# Fitting a nanobody to an aromatic, partly charged surface

Exposed aromatic rings set among charged side chains and open backbone pose a chemical problem: a binder must cover the nonpolar surface without stranding the polar groups beside it. Such a site, formed by loops and nearby strands, lies on a cyclophilin-like domain-containing protein from Limosilactobacillus fermentum, our target. All structures and binding effects here are model predictions, and experiments might show something different.

Target sequence: MKLEFNGHQYQVSLTDNATVKDIVANLPLKLTLKRYDDHEFPGELPFTPQKSEGTSTIKTGHLYYWDGWNSFVLNYKDMNIALYKVIELGVVDQPDELTRVLTEGSDTIPVTLTN

Starting nanobody (VHH) sequence: QVQLVESGGGLVQAGGSLRLSCAASGSIFRIILMGWYRQAPGKERELVAAIISQDSIYYADSVKGRFTISRDNAKNTVYLQMNSLKPEDTAVYYCNFEILFRRGGEQYRGDYWGKGTPVTVSS

In silico complex, binder last:
Amino acid sequence: MKLEFNGHQYQVSLTDNATVKDIVANLPLKLTLKRYDDHEFPGELPFTPQKSEGTSTIKTGHLYYWDGWNSFVLNYKDMNIALYKVIELGVVDQPDELTRVLTEGSDTIPVTLTN
Amino acid sequence: QVQLVESGGGLVQAGGSLRLSCAASGSIFRIILMGWYRQAPGKERELVAAIISQDSIYYADSVKGRFTISRDNAKNTVYLQMNSLKPEDTAVYYCNFEILFRRGGEQYRGDYWGKGTPVTVSS
Repeated sequence: MKLEFNGHQYQVSLTDNATVKDIVANLPLKLTLKRYDDHEFPGELPFTPQKSEGTSTIKTGHLYYWDGWNSFVLNYKDMNIALYKVIELGVVDQPDELTRVLTEGSDTIPVTLTN
Repeated sequence: QVQLVESGGGLVQAGGSLRLSCAASGSIFRIILMGWYRQAPGKERELVAAIISQDSIYYADSVKGRFTISRDNAKNTVYLQMNSLKPEDTAVYYCNFEILFRRGGEQYRGDYWGKGTPVTVSS
């Protein structure tokens, strides 16, 4: 899968789960992501994927799904989110470069997800 | 617009039990987290227990095995069953809810607190 926004492009190594399969089946996707709590960029999906086993440990440059807002999440900090569970979707090929771009960039980004 | 109403606090002997409840009312899309905090005089407020779902529950080490948190989503209510109470459990207990709501098509997450209910455990 490819993640693209504001002239930046990333290859995504996908996690093998049912949630990822449903997301891939709905590509291409155009989403508006908004910075939240200075560690992530969530945006609501136009469909509801199947749920998979979640994690509370989130990692820089990993992509997640959160059922709270039915959101795709672009994460740029390592965190333990305590009781919250998110489903891992994959990891970008350049997590440190992505972190820099997201940290220094706008609070709202239009993203495109493609095969 | 969201109100949290607590009940069940009071005075109890050591070894006794109390059940706290906290219900939310108002315009609510979804309640994500329901929790209980406590604050003893001269101490910082501490998280006692929190629940998102049956598979996502937290207890502080000091209450593990004695306290049980549960939620009733149909009633927007959280409960704290407090068994084998000790004098060190004496505090004001606060409920805390994280609530999702929409305003003008935008998504918001709000953090709401009860006024607190005092619990006194006498030796």

Numbering runs sequentially along each chain and follows no antibody scheme. The nanobody uses all three of its binding loops. CDR1 lies over target W66, D67, W69 and Y84, CDR2 meets target L83 and Y84, and CDR3 reaches across the aromatic patch to target K34 and E44. Each candidate is made from, and compared with, the working design, meaning the best so far.

## The target's two aromatic loops

Candidate 1 combines R30K, I52S and Y58K. Binder R30 hydrogen-bonds to the backbone of target D67, I52 rests against target L83 and Y84, and Y58 against target L83.

In the model, these mutations appear to boost binding, and all are carried forward. K30 keeps the backbone bond, S52 and K58 still touch target L83, and binder Q54 gains hydrogen bonds to target D67 and the K85 backbone. A smaller residue at 52 may let CDR2 settle closer, though no single mutation can take the credit.

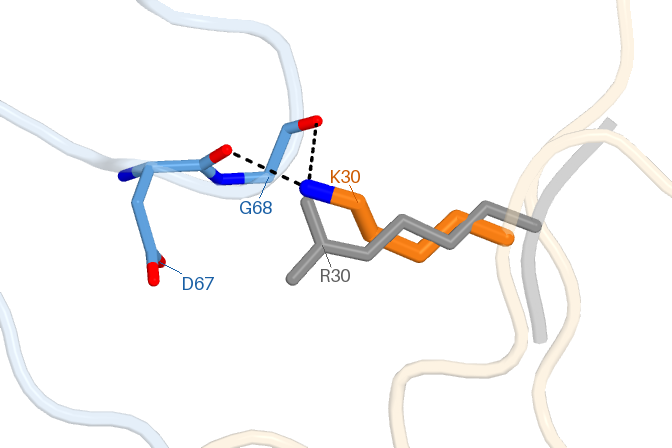
R30K beside target D67 and G68, with the old side chain gray, the new one orange and target residues blue. Dashes in these pictures mark polar contacts in a single prediction; a bond that most other predictions lack is treated as absent in the text.

Candidate 2 carries L100Y and F101R. Binder L100 sits against target W66, G68 and W69, while F101 only grazes target W69.

This binder is predicted to underperform the working design by a wide margin. The model cannot place it reliably, so there are no new contacts to read. A rigid tyrosine ring may not fit where leucine does.

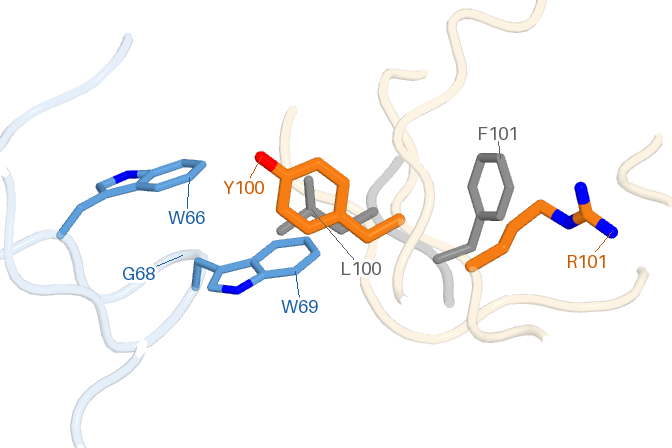
L100Y and F101R near target W66, G68 and W69.

Candidate 3 introduces S53Y, S56Y and F101W. Binder S53 has no lasting contact, S56 touches target L83, and F101 brushes target W69.

The result is a stronger predicted hit, which becomes the working design. Y53 hydrogen-bonds to target W66 and D67 and lies against D67 and Y84, while Y56 spreads over target L83, Y84 and K85. W101 stays marginal. The tyrosines plausibly cover surface that serine is too short to reach, while still offering a hydroxyl.

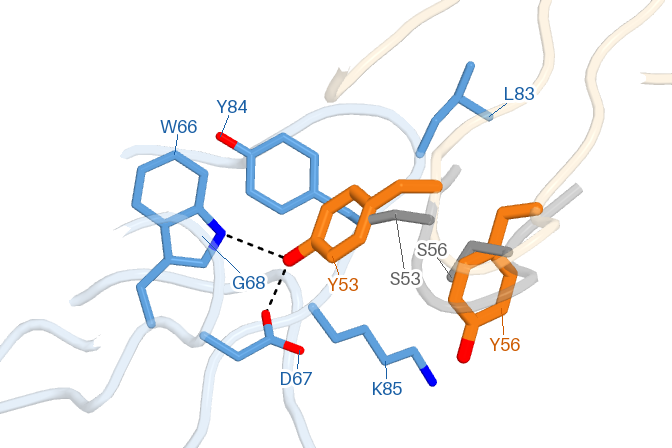
S53Y and S56Y among target W66, D67, L83, Y84 and K85.

Candidate 4 makes Y56F, I57L and L100I. Binder Y56 covers target L83 through K85, I57 skims target L83, and L100 meets target W66, G68 and W69.

This variant is expected to bind much worse. F56 keeps the same partners and L57 stays peripheral, but I100 loses target G68, and binder K30, Q107 and R109 each lose a hydrogen bond. Isoleucine branches nearer the backbone than leucine, which may shift how CDR3 sits.

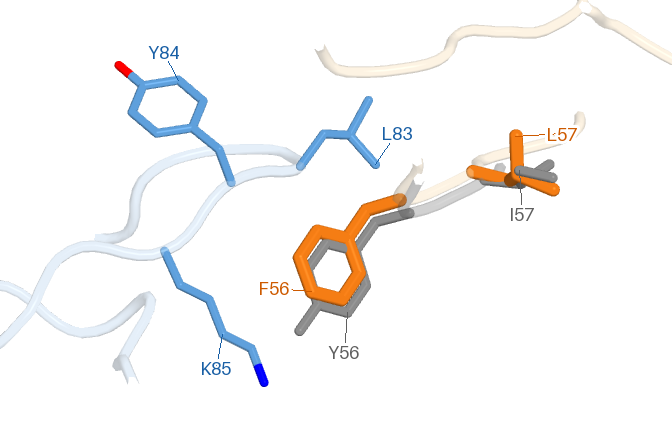
Y56F and I57L beside target L83, Y84 and K85.

Candidate 5 joins L33N, Y56W and L100I. Binder L33 touches target L83, Y56 spans target L83 through K85, and L100 contacts target W66, G68 and W69.

The variant is predicted to bind far less avidly than the working design. No dependable bound arrangement emerges. A polar amide against the target's leucine, a larger ring at 56 and altered branching at 100 could each contribute.

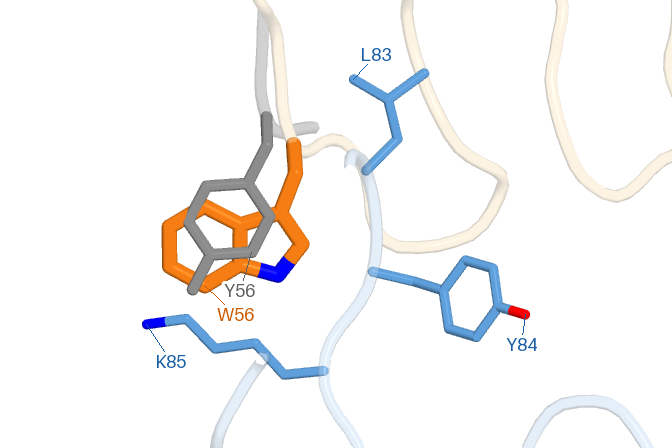
Y56W with target L83, Y84 and K85.

## Around target L83 and Y84

Candidate 6 has A50P, K58G and R109K. Binder A50 hardly reaches target L83, K58 leans on it, and R109 lies against target W66 while hydrogen-bonding to target Y84.

The computed outcome is a strongly destabilized complex. P50 now contacts target L83, G58 nearly leaves it, and K109 only grazes target Y36. Lysine lacks arginine's flat guanidinium group, which can cover a ring while donating hydrogen bonds. Proline and glycine may also disturb the backbone of CDR2.

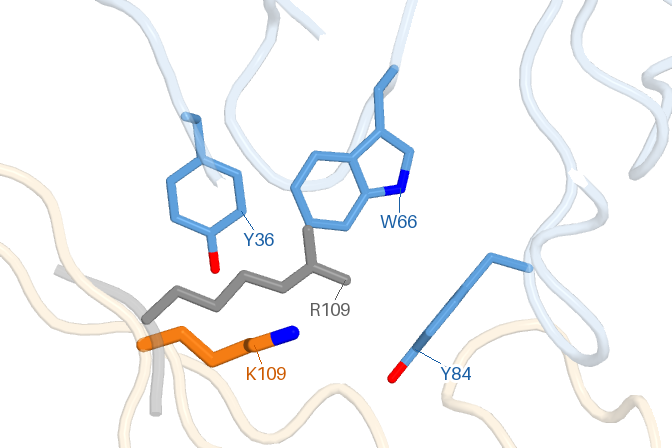
R109K near target Y36, W66 and Y84.

Candidate 7 pairs Y53F with Y108F. Binder Y53 hydrogen-bonds to target W66 and D67 and touches target Y84, whereas Y108 just brushes target W69.

By the prediction, the pair appears to compromise binding severely. F53 still fits against the target but makes neither hydrogen bond, F108 stays marginal, and binder E106 loses its salt bridge to target K34. The hydroxyl at 53 is the likelier cause, since covering polar groups without bonding to them is costly.

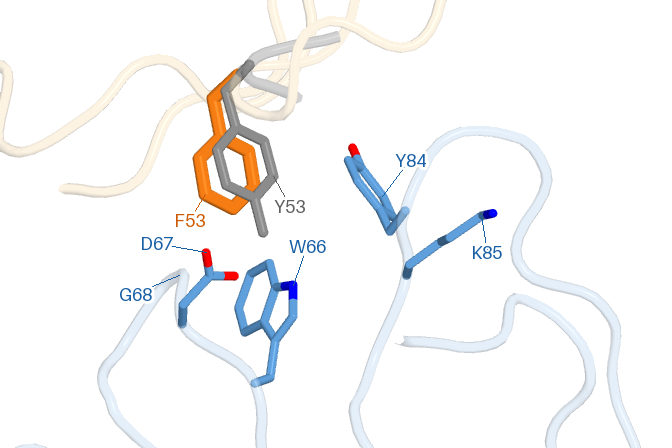
Y53F among target W66, D67, G68, Y84 and K85.

Candidate 8 combines F29M, A50M and Q54W. Binder F29 rests on target W69, A50 skims target L83, and Q54 touches target Y84 and bonds to the K85 backbone.

This binder falls far short of the working design in predicted binding. Its placement is uncertain, so contacts cannot explain why. Larger side chains at 50 and 54 may crowd CDR2, and methionine gives up an aromatic pairing at 29.

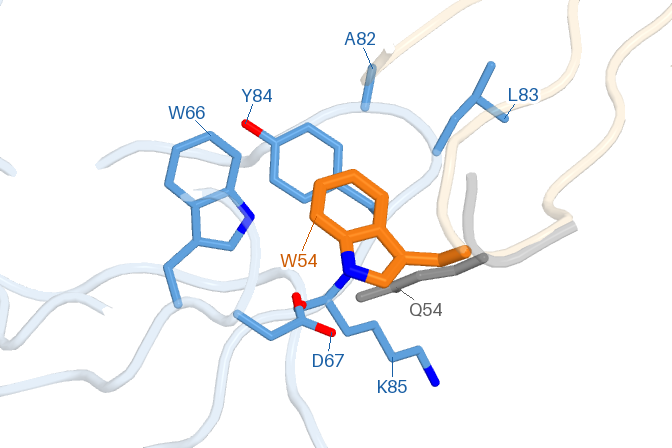
Q54W, laid onto the earlier design's pose, near target D67, Y84 and K85.

Candidate 9 carries A50L, Q54Y and Y56L. Binder A50 grazes target L83, Q54 engages target Y84 and the K85 backbone, and Y56 covers all three residues.

It is a far weaker predicted hit, again without a trustworthy bound structure. As in candidate 8, positions 50 and 54 both grow, so crowding is plausible, although the missing ring at 56 could matter too.

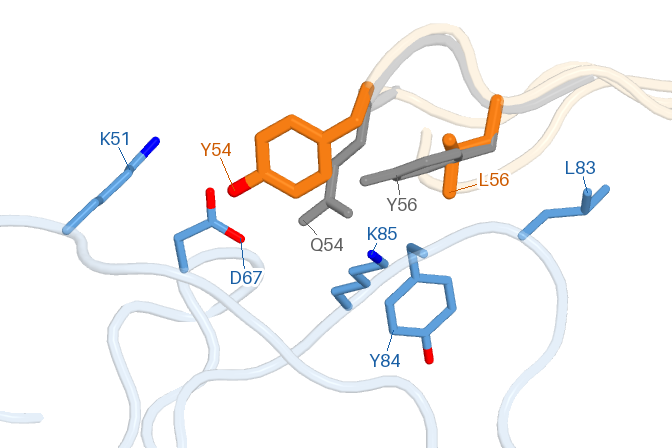
Q54Y and Y56L, laid onto the earlier design's pose, near target D67, L83, Y84 and K85.

Candidate 10 makes L33I and R103E. Binder L33 lies against target L83, and R103 has no persistent partner on the target.

This variant is expected to bind better, and both mutations enter the working design. I33 still meets target L83 and E103 remains free, while binder K30 loses touch with target G68 and binder K58 with target L83. The contacts do not explain the gain, which might reflect local fit or overall charge.

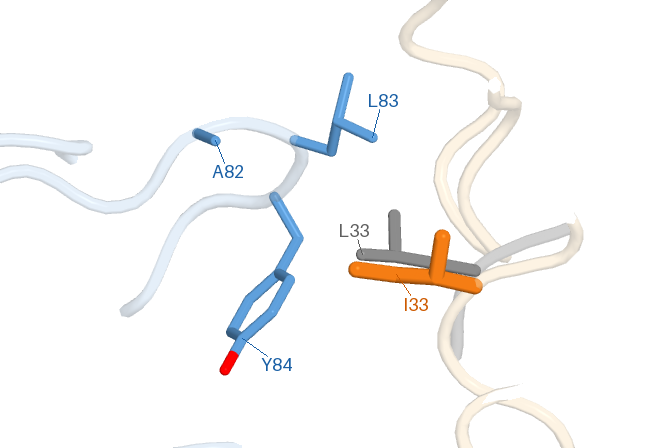
L33I beside target A82, L83 and Y84.

## From target D67 to the charged edge

Candidate 11 pairs Y53G with Y56F. Binder Y53 links target W66, D67 and Y84, and Y56 lies across target L83 through K85.

The variant is modelled to bind much less avidly. G53 makes no stable contact, while F56 retains its partners. Losing the whole side chain at 53 probably leaves a gap, which a new bond from binder K30 to the target G68 backbone does not offset.

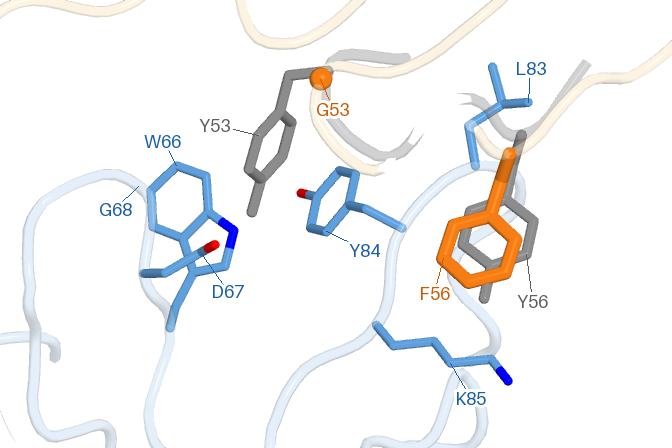
Y53G and Y56F with target W66, D67, L83, Y84 and K85.

Candidate 12 introduces F29W, Y53V and R102W. Binder F29 and R102 both touch target W69, R102 forms a salt bridge with target E44, and Y53 bonds to target W66 and D67.

The predicted effect is a greatly destabilized complex, with no reliable geometry to inspect. Valine cannot supply tyrosine's hydrogen bonds, nor tryptophan arginine's charge, so polar anchors are probably lost in separate parts of the site.

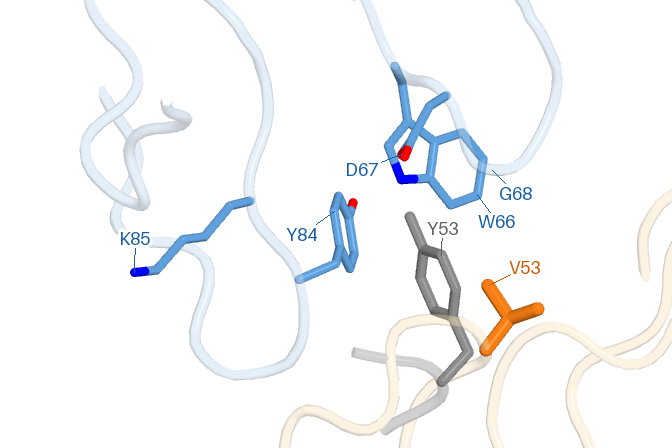
Y53V near target W66, D67 and Y84.

Candidate 13 has Y56F, E106F and Q107Y. Binder Y56 covers target L83 through K85, E106 forms a salt bridge with target K34, and Q107 hydrogen-bonds to target E44 while touching W69.

In the model, these mutations appear to compromise binding. F56 keeps its contacts, F106 finds no steady partner, and Y107 lies against target E44 and W69 without the hydrogen bond. Binder F29 also loses target W69. Rings seem a poor trade for polar partners at this charged edge.

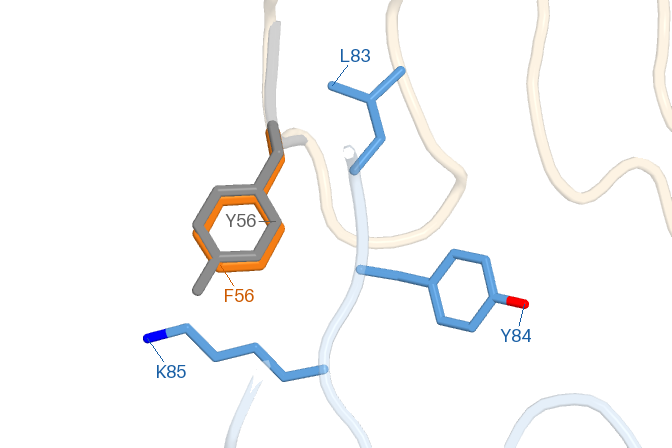
Y56F against target L83, Y84 and K85.

Candidate 14 joins Y56F and L100M. Binder Y56 spans target L83 through K85, and L100 fits against target W66, G68 and W69.

This binder is predicted to underperform the working design. Both new residues keep the old partners, while binder K30 loses its bond to target D67 and binder Q54 gains one. The contacts offer no clear cause, though methionine's flexibility or the missing hydroxyl may carry a cost.

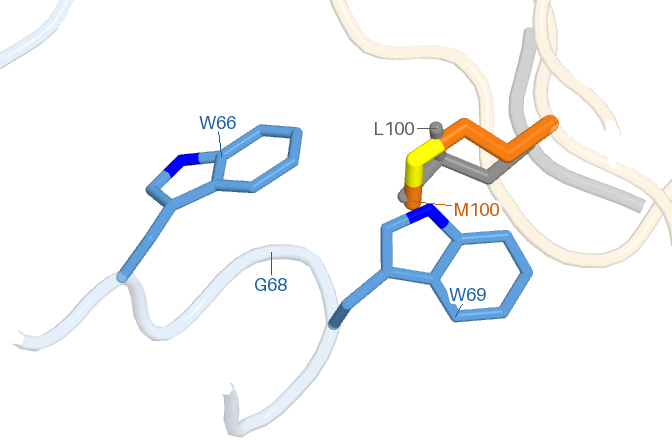
L100M beside target W66, G68 and W69.

Candidate 15 makes K30R and Y53K. Binder K30 bonds to the target D67 backbone, and Y53 engages target W66, D67 and Y84.

It is a much weaker computed hit. R30 bonds to the backbone of both target D67 and G68, but K53 scarcely reaches D67, and binder S52 and Q54 lose their bonds to the target backbone. A positive charge near an aspartate apparently cannot replace a fitted ring that may also steady CDR2.

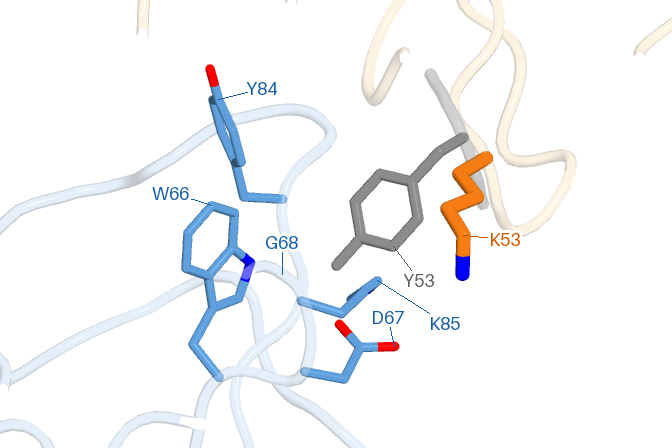
Y53K among target W66, D67, Y84 and K85.

## Over target W66 and W69

Candidate 16 combines I32L, W101F and R109L. Binder I32 contacts target W66 and Y84, W101 brushes target W69, and R109 lies against target Y36 and W66 and bonds to Y84.

This variant is expected to bind far worse. L32 keeps its partners, F101 has no lasting contact, and L109 only skims target Y36. Binder L100 also loses target W66 and G68. Together with candidate 6, this suggests that arginine at 109 helps seat CDR3.

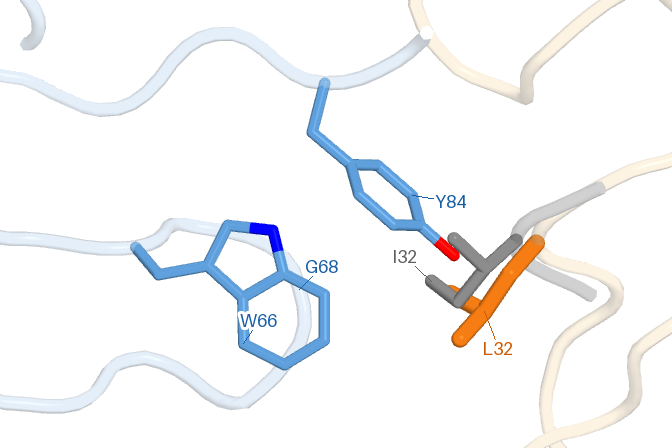
I32L near target W66, G68 and Y84.

Candidate 17 carries I32V, Y53F and Y56W. Binder I32 meets target W66 and Y84, Y53 bonds to target W66 and D67 and touches Y84, and Y56 covers target L83 through K85.

The variant is predicted to bind far less avidly. V32 holds its contacts, but F53 lacks the hydrogen bonds and W56 shifts toward target A82. Binder F53, Q54 and W56 all lose target Y84, suggesting that CDR2 no longer fits around that ring.

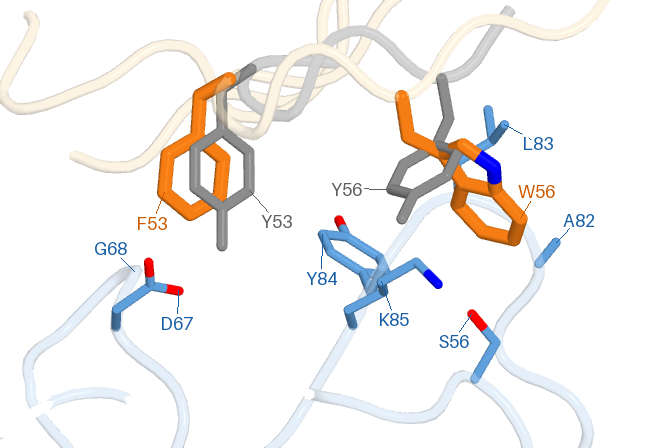
Y53F and Y56W with target D67, G68, A82, L83, Y84 and K85.

Candidate 18 introduces K30R, R102L and Q107S. Binder K30 bonds to the target D67 backbone. R102 and Q107 both touch target W69 and engage target E44, by salt bridge and hydrogen bond respectively.

The computed outcome is a less stable complex. R30 keeps its bond and touches target G68, L102 merely grazes target W69, and S107 hydrogen-bonds to that tryptophan. Target E44 loses both partners, which plausibly outweighs the new contacts.

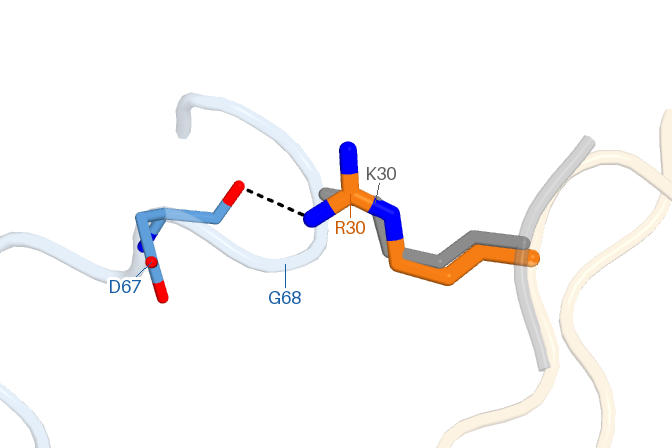
K30R beside target D67 and G68.

## The whole interface

The best design is candidate 10, carrying R30K, L33I, I52S, S53Y, S56Y, Y58K, F101W and R103E. It is predicted to bind far better than the starting nanobody, and its interface is modelled with confidence.

Final sequence: QVQLVESGGGLVQAGGSLRLSCAASGSIFKIIIMGWYRQAPGKERELVAAISYQDYIKYADSVKGRFTISRDNAKNTVYLQMNSLKPEDTAVYYCNFEILWREGGEQYRGDYWGKGTPVTVSS

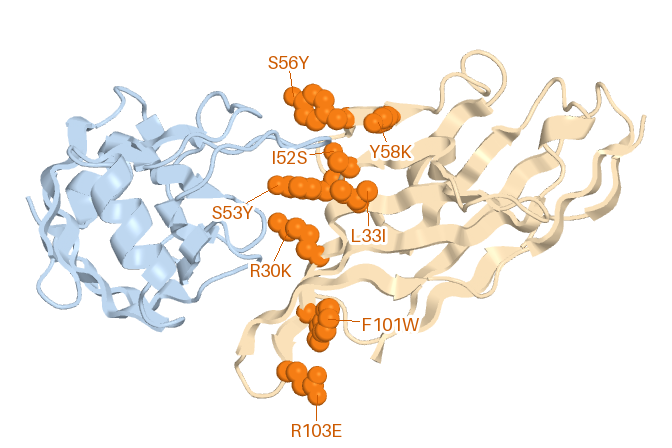
The final complex, with the target pale blue, the binder pale orange and side chains that differ from the start as orange spheres.

Because mutations always come in groups, the preferences at single positions are inferences. In CDR2, the predictions favor tyrosine at 53, with its ring against target Y84 and hydrogen bonds to target W66 and D67. Every candidate that replaces it fares far worse. They also favor tyrosine at 56 over target L83 through K85, with a small serine at 52 and glutamine at 54 bonding to the target backbone.

In CDR1, the favored design places an aromatic F29 on target W69, a hydrogen-bond donor at 30 by the target D67 backbone, and isoleucines at 32 and 33 against target W66, Y84 and L83. In CDR3, the predictions favor leucine at 100 against the target tryptophans and arginine at 109 among target Y36, W66 and Y84. At the charged edge, they favor R102 and Q107 facing target E44, and E106 facing target K34.

The predictions argue against added bulk at both 50 and 54, against nonpolar replacements at the charged edge, and against assuming that similar side chains are interchangeable at 53, 56, 100 or 109. They favor a binder that covers the target's rings closely while giving the neighboring polar groups a partner.